The target was large ribosomal subunit protein eL22 from Candida albicans.

Target sequence: MAPVTSKKSKSVKKFVVDVAAPVENDVFDQESYVKYLVEHVKVDGIVGNLGNDISITAESDNKVVVVVSGNGSFSGKYLKYLTKKYLKKNQIRDWIRFVSVKQNQYKLQFYAVAEDDEEEEDEE

Starting antibody Fv, numbered sequentially along each chain: VH: QVQLQQSGPRLVRPSQTLSLTCAISGDSISSRLGAWSWIRQSPSRGLEWLGRTYLFPKWRNDYAVSVKSRITVNPDTSRNQFTLQLNSVTPEDTALYYCARHLLALNAFDIWGQGTLVTVSS VL: QSALTQPASVSGSPGQSITISCTGTSSDVGNLNYLSWYQQHPDKAPKVLLYEVSKRPSGVSSRFSGSKSGNTASLTISGLQAEDQADYHCSSLLSKGIIVFGGGTKLTVL

A model of the two together, with the target as the first chain:
Amino acid sequence: MAPVTSKKSKSVKKFVVDVAAPVENDVFDQESYVKYLVEHVKVDGIVGNLGNDISITAESDNKVVVVVSGNGSFSGKYLKYLTKKYLKKNQIRDWIRFVSVKQNQYKLQFYAVAEDDEEEEDEE
Amino acid sequence: QVQLQQSGPRLVRPSQTLSLTCAISGDSISSRLGAWSWIRQSPSRGLEWLGRTYLFPKWRNDYAVSVKSRITVNPDTSRNQFTLQLNSVTPEDTALYYCARHLLALNAFDIWGQGTLVTVSS
Amino acid sequence: QSALTQPASVSGSPGQSITISCTGTSSDVGNLNYLSWYQQHPDKAPKVLLYEVSKRPSGVSSRFSGSKSGNTASLTISGLQAEDQADYHCSSLLSKGIIVFGGGTKLTVL
Repeated sequence: MAPVTSKKSKSVKKFVVDVAAPVENDVFDQESYVKYLVEHVKVDGIVGNLGNDISITAESDNKVVVVVSGNGSFSGKYLKYLTKKYLKKNQIRDWIRFVSVKQNQYKLQFYAVAEDDEEEEDEE
Repeated sequence: QVQLQQSGPRLVRPSQTLSLTCAISGDSISSRLGAWSWIRQSPSRGLEWLGRTYLFPKWRNDYAVSVKSRITVNPDTSRNQFTLQLNSVTPEDTALYYCARHLLALNAFDIWGQGTLVTVSS
Repeated sequence: QSALTQPASVSGSPGQSITISCTGTSSDVGNLNYLSWYQQHPDKAPKVLLYEVSKRPSGVSSRFSGSKSGNTASLTISGLQAEDQADYHCSSLLSKGIIVFGGGTKLTVL
């Protein structure tokens, strides 16, 4: 008999995208971005239903937060992929890049020079 | 080397339109890196940002609330310049007017024009 | 009334360090993450000293440094020199693409 232990903390991964720069410049809709992510994240090959394992919210301080609990399948590479698709859909990919700040922390920033990040690839 | 060169009349009568031009050299007005701004300075109010124009991905404008009903900032891509039009001026619009480049990546004004003192009086 | 408040004047002697403050006065100012500082000598256009609170553009002396705490950003000038005598302005991006300036601070080098 496996004993029922006290409630365990589930493994939780948290991804944060700082969208402040483009939002404060009034060129980025944080809620539209969250809606896009919610509608396009695939769970078991199915989009549009995150279930209980993935939560995506627009938070104060211009942050978009993805919380993945338990065995939820979601990576920073996947977040980058979806974000780049969102930027392309809105025709702003040439102005805004998705960069890693540190583990599971990202930001949207404007290009400082032309063309440098058009050569970034989704390798790994 | 990026430079901004201002031109326009220095005396404007009340109720008329103040018009200034800022010519850009060493950069393109259609650059995805910059937003092109007008700022004025007076002894009583200090520096006051008025508005900007930029390409993102279409031409956009942002205007200060205090002047939004009277201001227009227009790009001129064929001449690589942008203009300020401020309608219905009063003596309170007397100021030293600057154009400046706002680099979006810095969120700062890194290049400024030489300034144009505009006096609004009869 | 500016959304950013600066002291009207500060003074210091050569070789000293001085600090100029820039304080947000409304909820619209936010956390000042996109605050910049400008130096302006008489009859000259402003020149950017710092951006994003503490970042220094190429060609700006390391004697200029920036920080923030809460709703207050600070410009510190170390090793004060006579040529530092100027007006100093802070600027911040507000929401909706609106930009504001502080009232300015006159620095006198004694």

All structures and effects on binding were computed rather than measured.

The first variant changed heavy-chain R to Y at position 32, L to M at 33 and P to L at 57, and light-chain G to E at 97. It gave a large predicted loss, so the starting design remained the parent. The original residues had contacted target E24, Q91, D94, W95 and Y111 to A114. The variant could not be placed reliably, and no single mutation could be blamed.

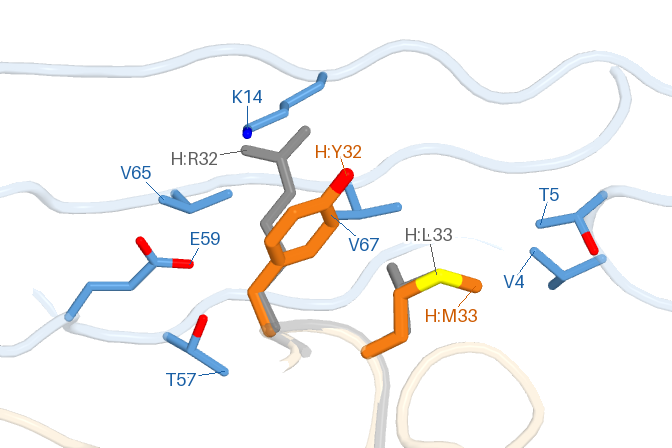
Heavy-chain R to Y at 32 and L to M at 33 (old gray, new orange), with the parent overlaid on the new pose and target residues including K14, T57 and E59 in blue. Only one of the repeated predictions is pictured each time, with dashes for its possible hydrogen bonds; the text goes by what most predictions agree on, which may be fewer bonds.

Heavy-chain F to L at position 56 left predicted binding about the same. Leucine kept this CDR-H2 site's contacts with target V27, I92 and W95 but lost I96 and F110, suggesting that a smaller hydrophobic group sufficed. The parent was retained, as after any neutral result or loss.

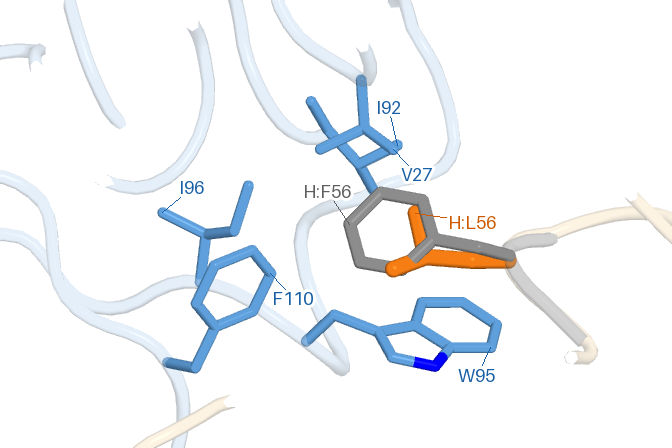
Heavy-chain F to L at 56, with target V27, I92, W95, I96 and F110.

Light-chain G to Y at position 97 caused a large predicted loss. This CDR-L3 glycine had formed a backbone-to-backbone hydrogen bond with target E24. No dependable pose emerged, but such a close approach may have left no room for a ring.

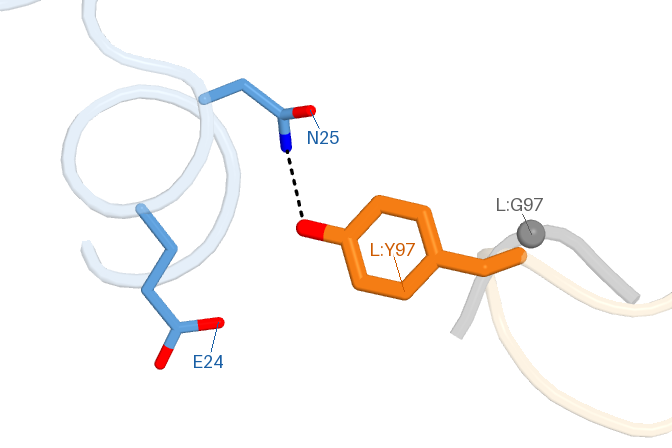
Light-chain G to Y at 97, parent overlaid on the new pose, with target E24 and N25.

Combining heavy-chain R to N at position 32, L to A at 33 and Y to L at 54 with light-chain Y to F at 34 made little predicted difference. The shorter heavy-chain residues lost most of their packing against target V27 and Y111 to A114, although asparagine still bonded to the target D94 backbone. A new salt bridge from heavy-chain R60 to target D26 may have compensated.

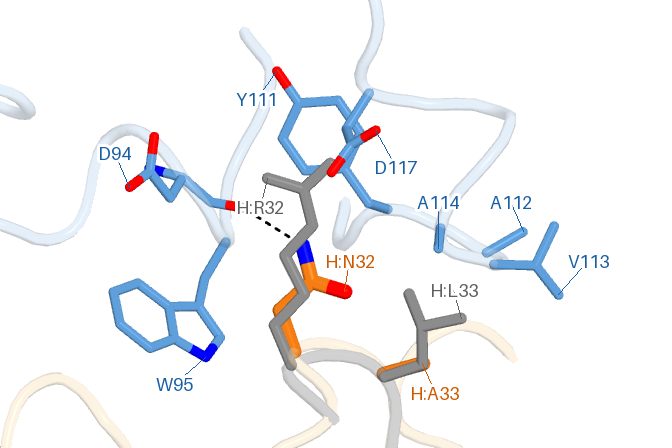
Heavy-chain R to N at 32 and L to A at 33, with target D94, W95 and Y111 to A114.

Heavy-chain P to S at position 57 was predicted to be neutral. Proline had packed against target Q91 and W95. Serine gave up W95 but hydrogen-bonded to the Q91 backbone, apparently an even exchange.

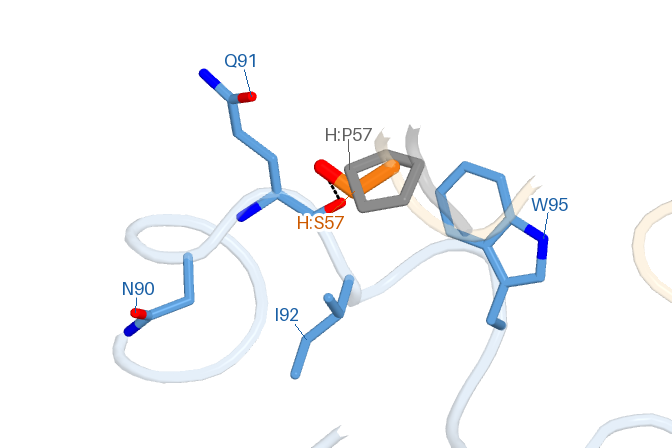
Heavy-chain P to S at 57, with target Q91, I92 and W95.

With light-chain L to A at position 94, predicted binding hardly moved. Both residues only grazed target E24, so the larger side chain had probably contributed little.

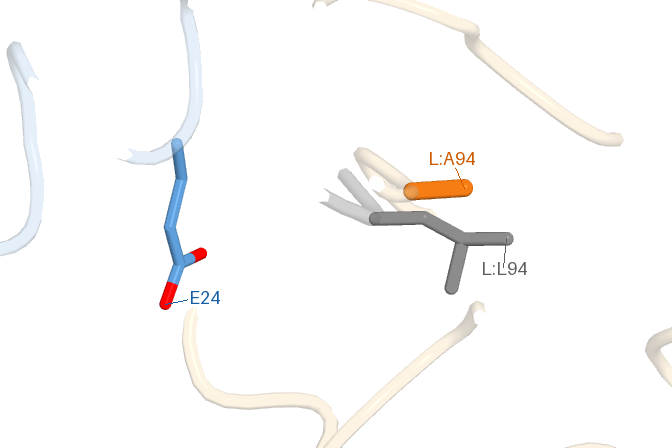
Light-chain L to A at 94, with target E24.

Heavy-chain F to Y at position 56 produced a predicted loss. Tyrosine added a hydrogen bond to the target V27 backbone and lost contact with target F110. Leucine had lost that contact without penalty, so the likelier cost was burying a hydroxyl among hydrophobic residues.

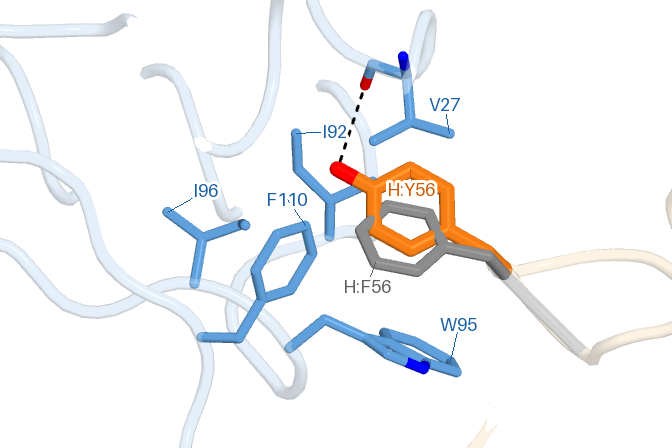
Heavy-chain F to Y at 56, with target V27, I92, W95, I96 and F110.

Heavy-chain R to Y at position 32, Y to F at 54 and F to W at 56, together with light-chain K to Y at 96, gave a large predicted loss. The heavy-chain sites had engaged the target surface around V27 and W95. Added bulk may have crowded it, but the pose was too uncertain to tell.

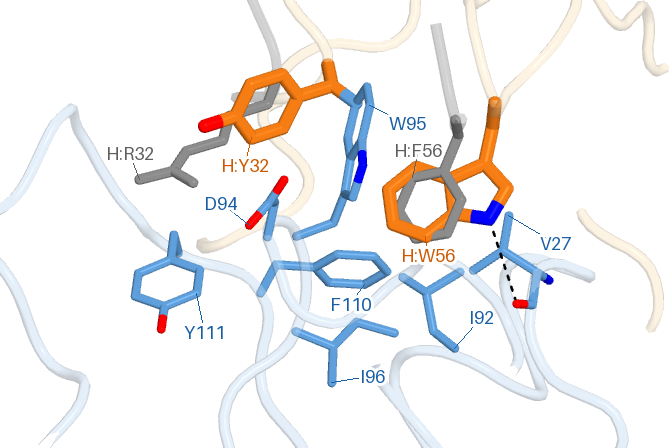
Heavy-chain F to W at 56 and R to Y at 32, with target V27, D94, W95 and Y111.

Changing heavy-chain A to F at position 105 led to a large predicted loss. This CDR-H3 alanine had rested against target F110 and A112. The variant had no reliable pose, plausibly because a ring could not fit where a methyl group had.

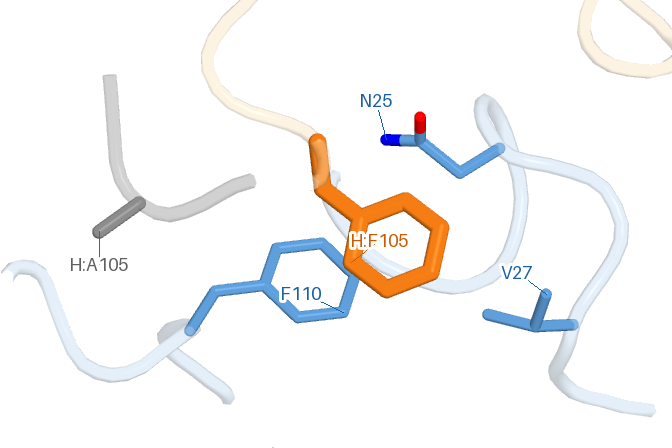
Heavy-chain A to F at 105, parent overlaid on the new pose, with target N25, V27 and F110.

For light-chain K to N at position 96, the predicted loss was large. Lysine had only brushed target E24 and D26, and the new pose was uncertain, so contacts did not explain the result. Longer-range attraction to those acidic residues may have mattered.

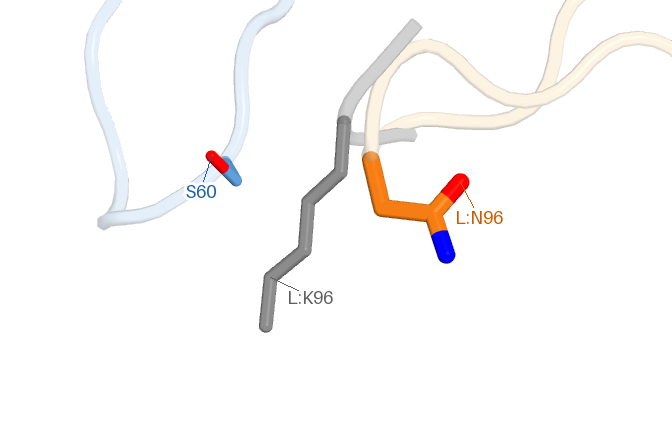
Light-chain K to N at 96, parent overlaid on the new pose, with target S60.

Heavy-chain L to E at position 106 brought a predicted loss. Leucine had made no consistent contact, and glutamate scarcely reached target A112. Hydrogen bonds from heavy-chain N107 to target N25 and from light-chain Y34 to target A21 disappeared, suggesting that the charge disturbed its neighbours.

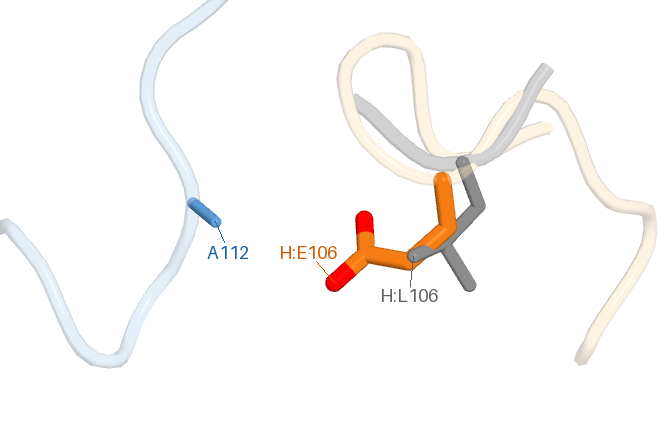
Heavy-chain L to E at 106, with target A112.

Light-chain N to R at position 31 gave a predicted gain, and this variant became the parent. The CDR-L1 asparagine had lacked a steady partner, whereas arginine formed a salt bridge with target E24. Its length and positive charge probably suited this acidic part of the target.

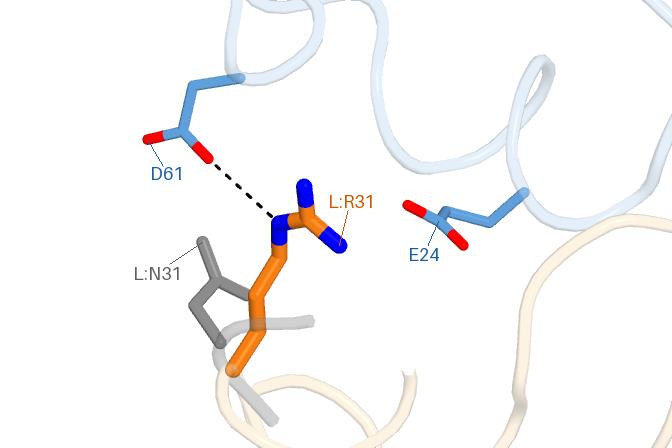
Light-chain N to R at 31, with target E24 and D61.

The next variant combined heavy-chain I to V at position 29, Y to L at 54 and L to Y at 55 with light-chain Y to F at 34. A predicted gain followed, and all four were carried forward. Heavy-chain Y55 kept a backbone hydrogen bond to target W95 and added packing against it, while heavy-chain L54 largely withdrew from target V27 and position 29 stayed out of contact. Light-chain F34 lost the hydrogen bond to target A21 but packed against A20, A21 and E24. Aromatic packing on the tryptophan was a plausible contributor, although no mutation was tested alone.

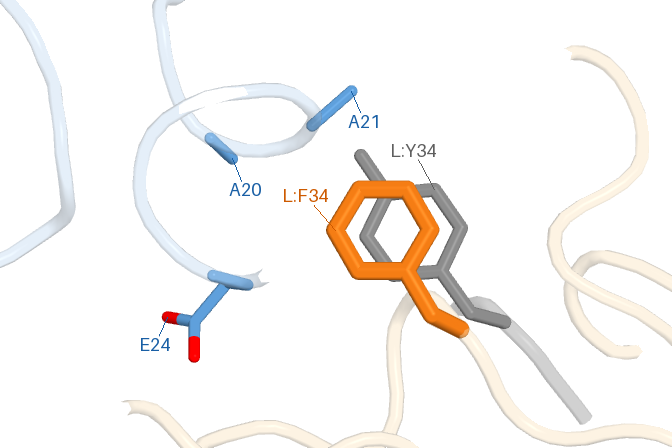
Light-chain Y to F at 34, with target A20, A21 and E24.

Heavy-chain P to L at position 57 and L to S at 104, with light-chain F to M at 34 and G to R at 97, caused a large predicted loss. The replaced residues had touched target E24, W95 and F110, among others, and no trustworthy pose remained. Every variant replacing light-chain G97 had fared similarly, making it a suspect here.

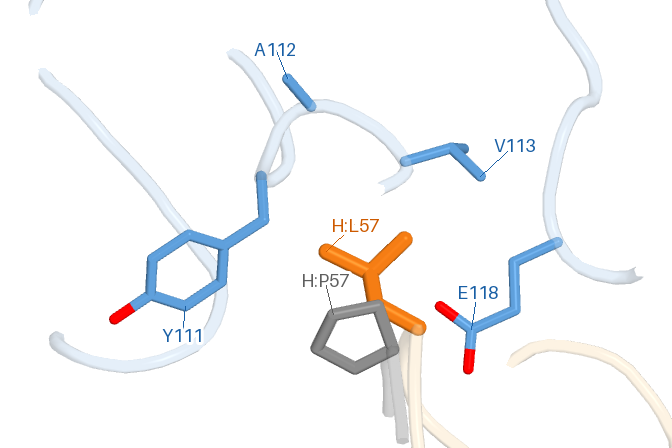
Heavy-chain P to L at 57, parent overlaid on the new pose, with target Y111, A112, V113 and E118.

Another variant changed heavy-chain R to N at position 32, L to A at 33 and Y to L at 55, and light-chain R to N at 31. The predicted loss was large. Packing along target Y111 to A114 mostly vanished, heavy-chain position 55 released target W95, and light-chain position 31 left target D61. The first two mutations had been tolerated in an earlier combination, so the other two, or the changed background, probably mattered.

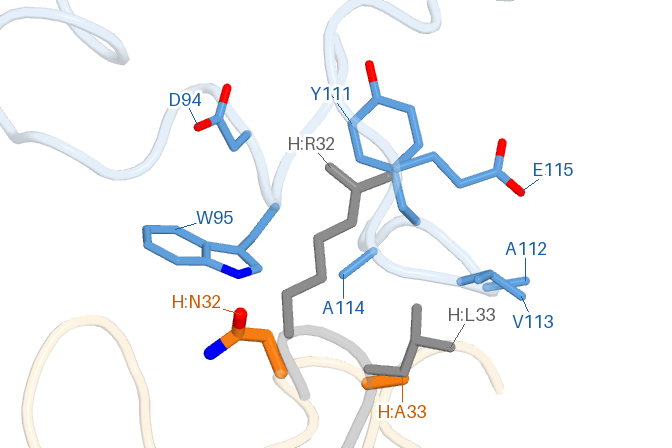
Heavy-chain R to N at 32 and L to A at 33, with target D94, W95 and Y111 to E115.

Heavy-chain L to W at position 33 yielded neither a predicted gain nor a loss. Leucine had spanned target Y111 to A114, whereas tryptophan packed only against V113. New contacts elsewhere, including heavy-chain L103 with target V113, may have offset this.

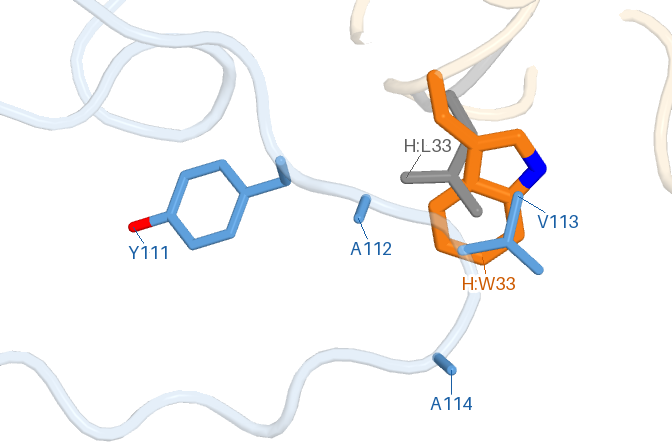
Heavy-chain L to W at 33, with target Y111 to A114.

Light-chain S to G at position 95 gave a slight predicted gain and entered the parent. Both residues hydrogen-bonded to target E24 through their backbone, and no new contact explained the gain. Glycine may have eased the loop's conformation.

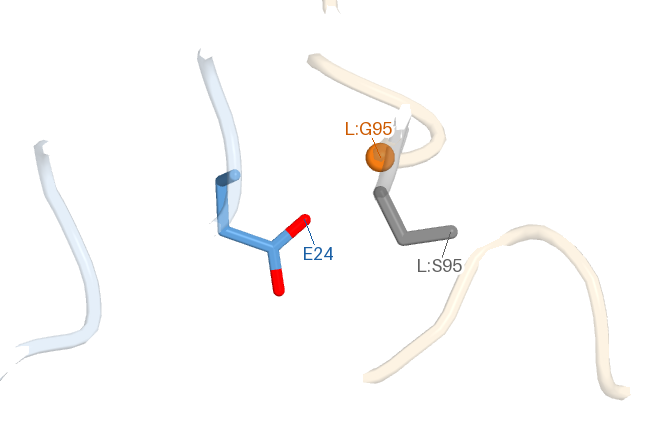
Light-chain S to G at 95, with target E24.

After heavy-chain A to V at position 105, predicted binding was essentially unchanged. Valine kept target F110 and A112 and added Y111, while light-chain R31 lost its salt bridge to target E24. The site apparently accepted modest growth, though not phenylalanine.

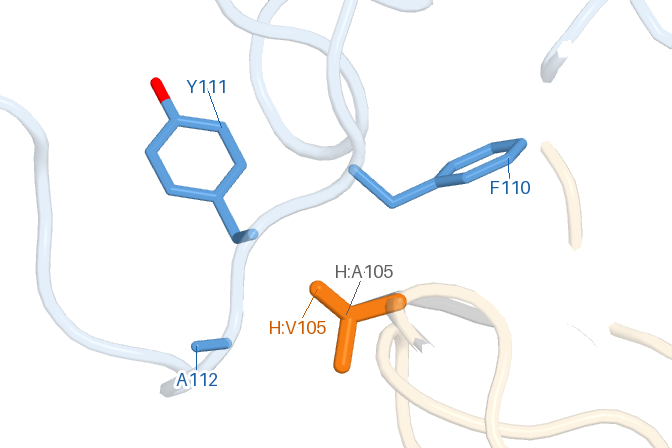
Heavy-chain A to V at 105, with target F110, Y111 and A112.

Heavy-chain N to Q at position 107 had no clear predicted effect. The longer amide preserved the hydrogen bond to target N25, and rearranged light-chain contacts around target E24 seemed to balance out.

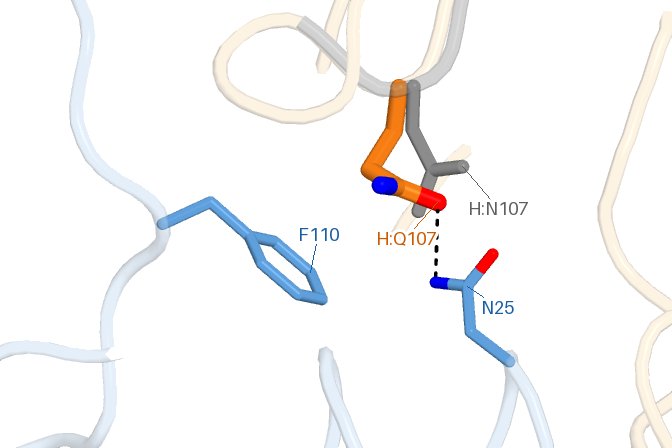
Heavy-chain N to Q at 107, with target N25 and F110.

The best design was the variant that introduced light-chain G95, a large predicted gain over the start with a confidently modelled interface. It also carried light-chain R31 and F34 and heavy-chain V29, L54 and Y55.

Final sequence: VH: QVQLQQSGPRLVRPSQTLSLTCAISGDSVSSRLGAWSWIRQSPSRGLEWLGRTLYFPKWRNDYAVSVKSRITVNPDTSRNQFTLQLNSVTPEDTALYYCARHLLALNAFDIWGQGTLVTVSS VL: QSALTQPASVSGSPGQSITISCTGTSSDVGRLNFLSWYQQHPDKAPKVLLYEVSKRPSGVSSRFSGSKSGNTASLTISGLQAEDQADYHCSSLLGKGIIVFGGGTKLTVL

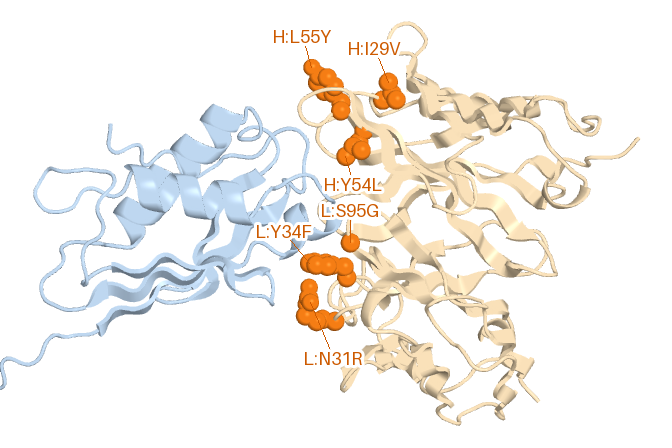
The final complex, with the target pale blue, the binder pale orange and side chains differing from the start as orange spheres.

The predictions favored hydrophobic cover for target V27, I92, W95 and F110: F or L at heavy-chain 56, and a small A or V at heavy-chain 105. Heavy-chain Y55 added packing on target W95, though its benefit appeared only in combination. Heavy-chain R32 and L33 covered target Y111 to A114 but tolerated some substitutions.

Around target E24, N25 and D26, the predictions favored positive side chains at light-chain 31 and 96 and glycine at light-chain 97 and, slightly, at 95, with either amide serving at heavy-chain 107. They disfavored a hydroxyl on the ring at heavy-chain 56, an acid at heavy-chain 106, and aromatic bulk at heavy-chain 105 or light-chain 97.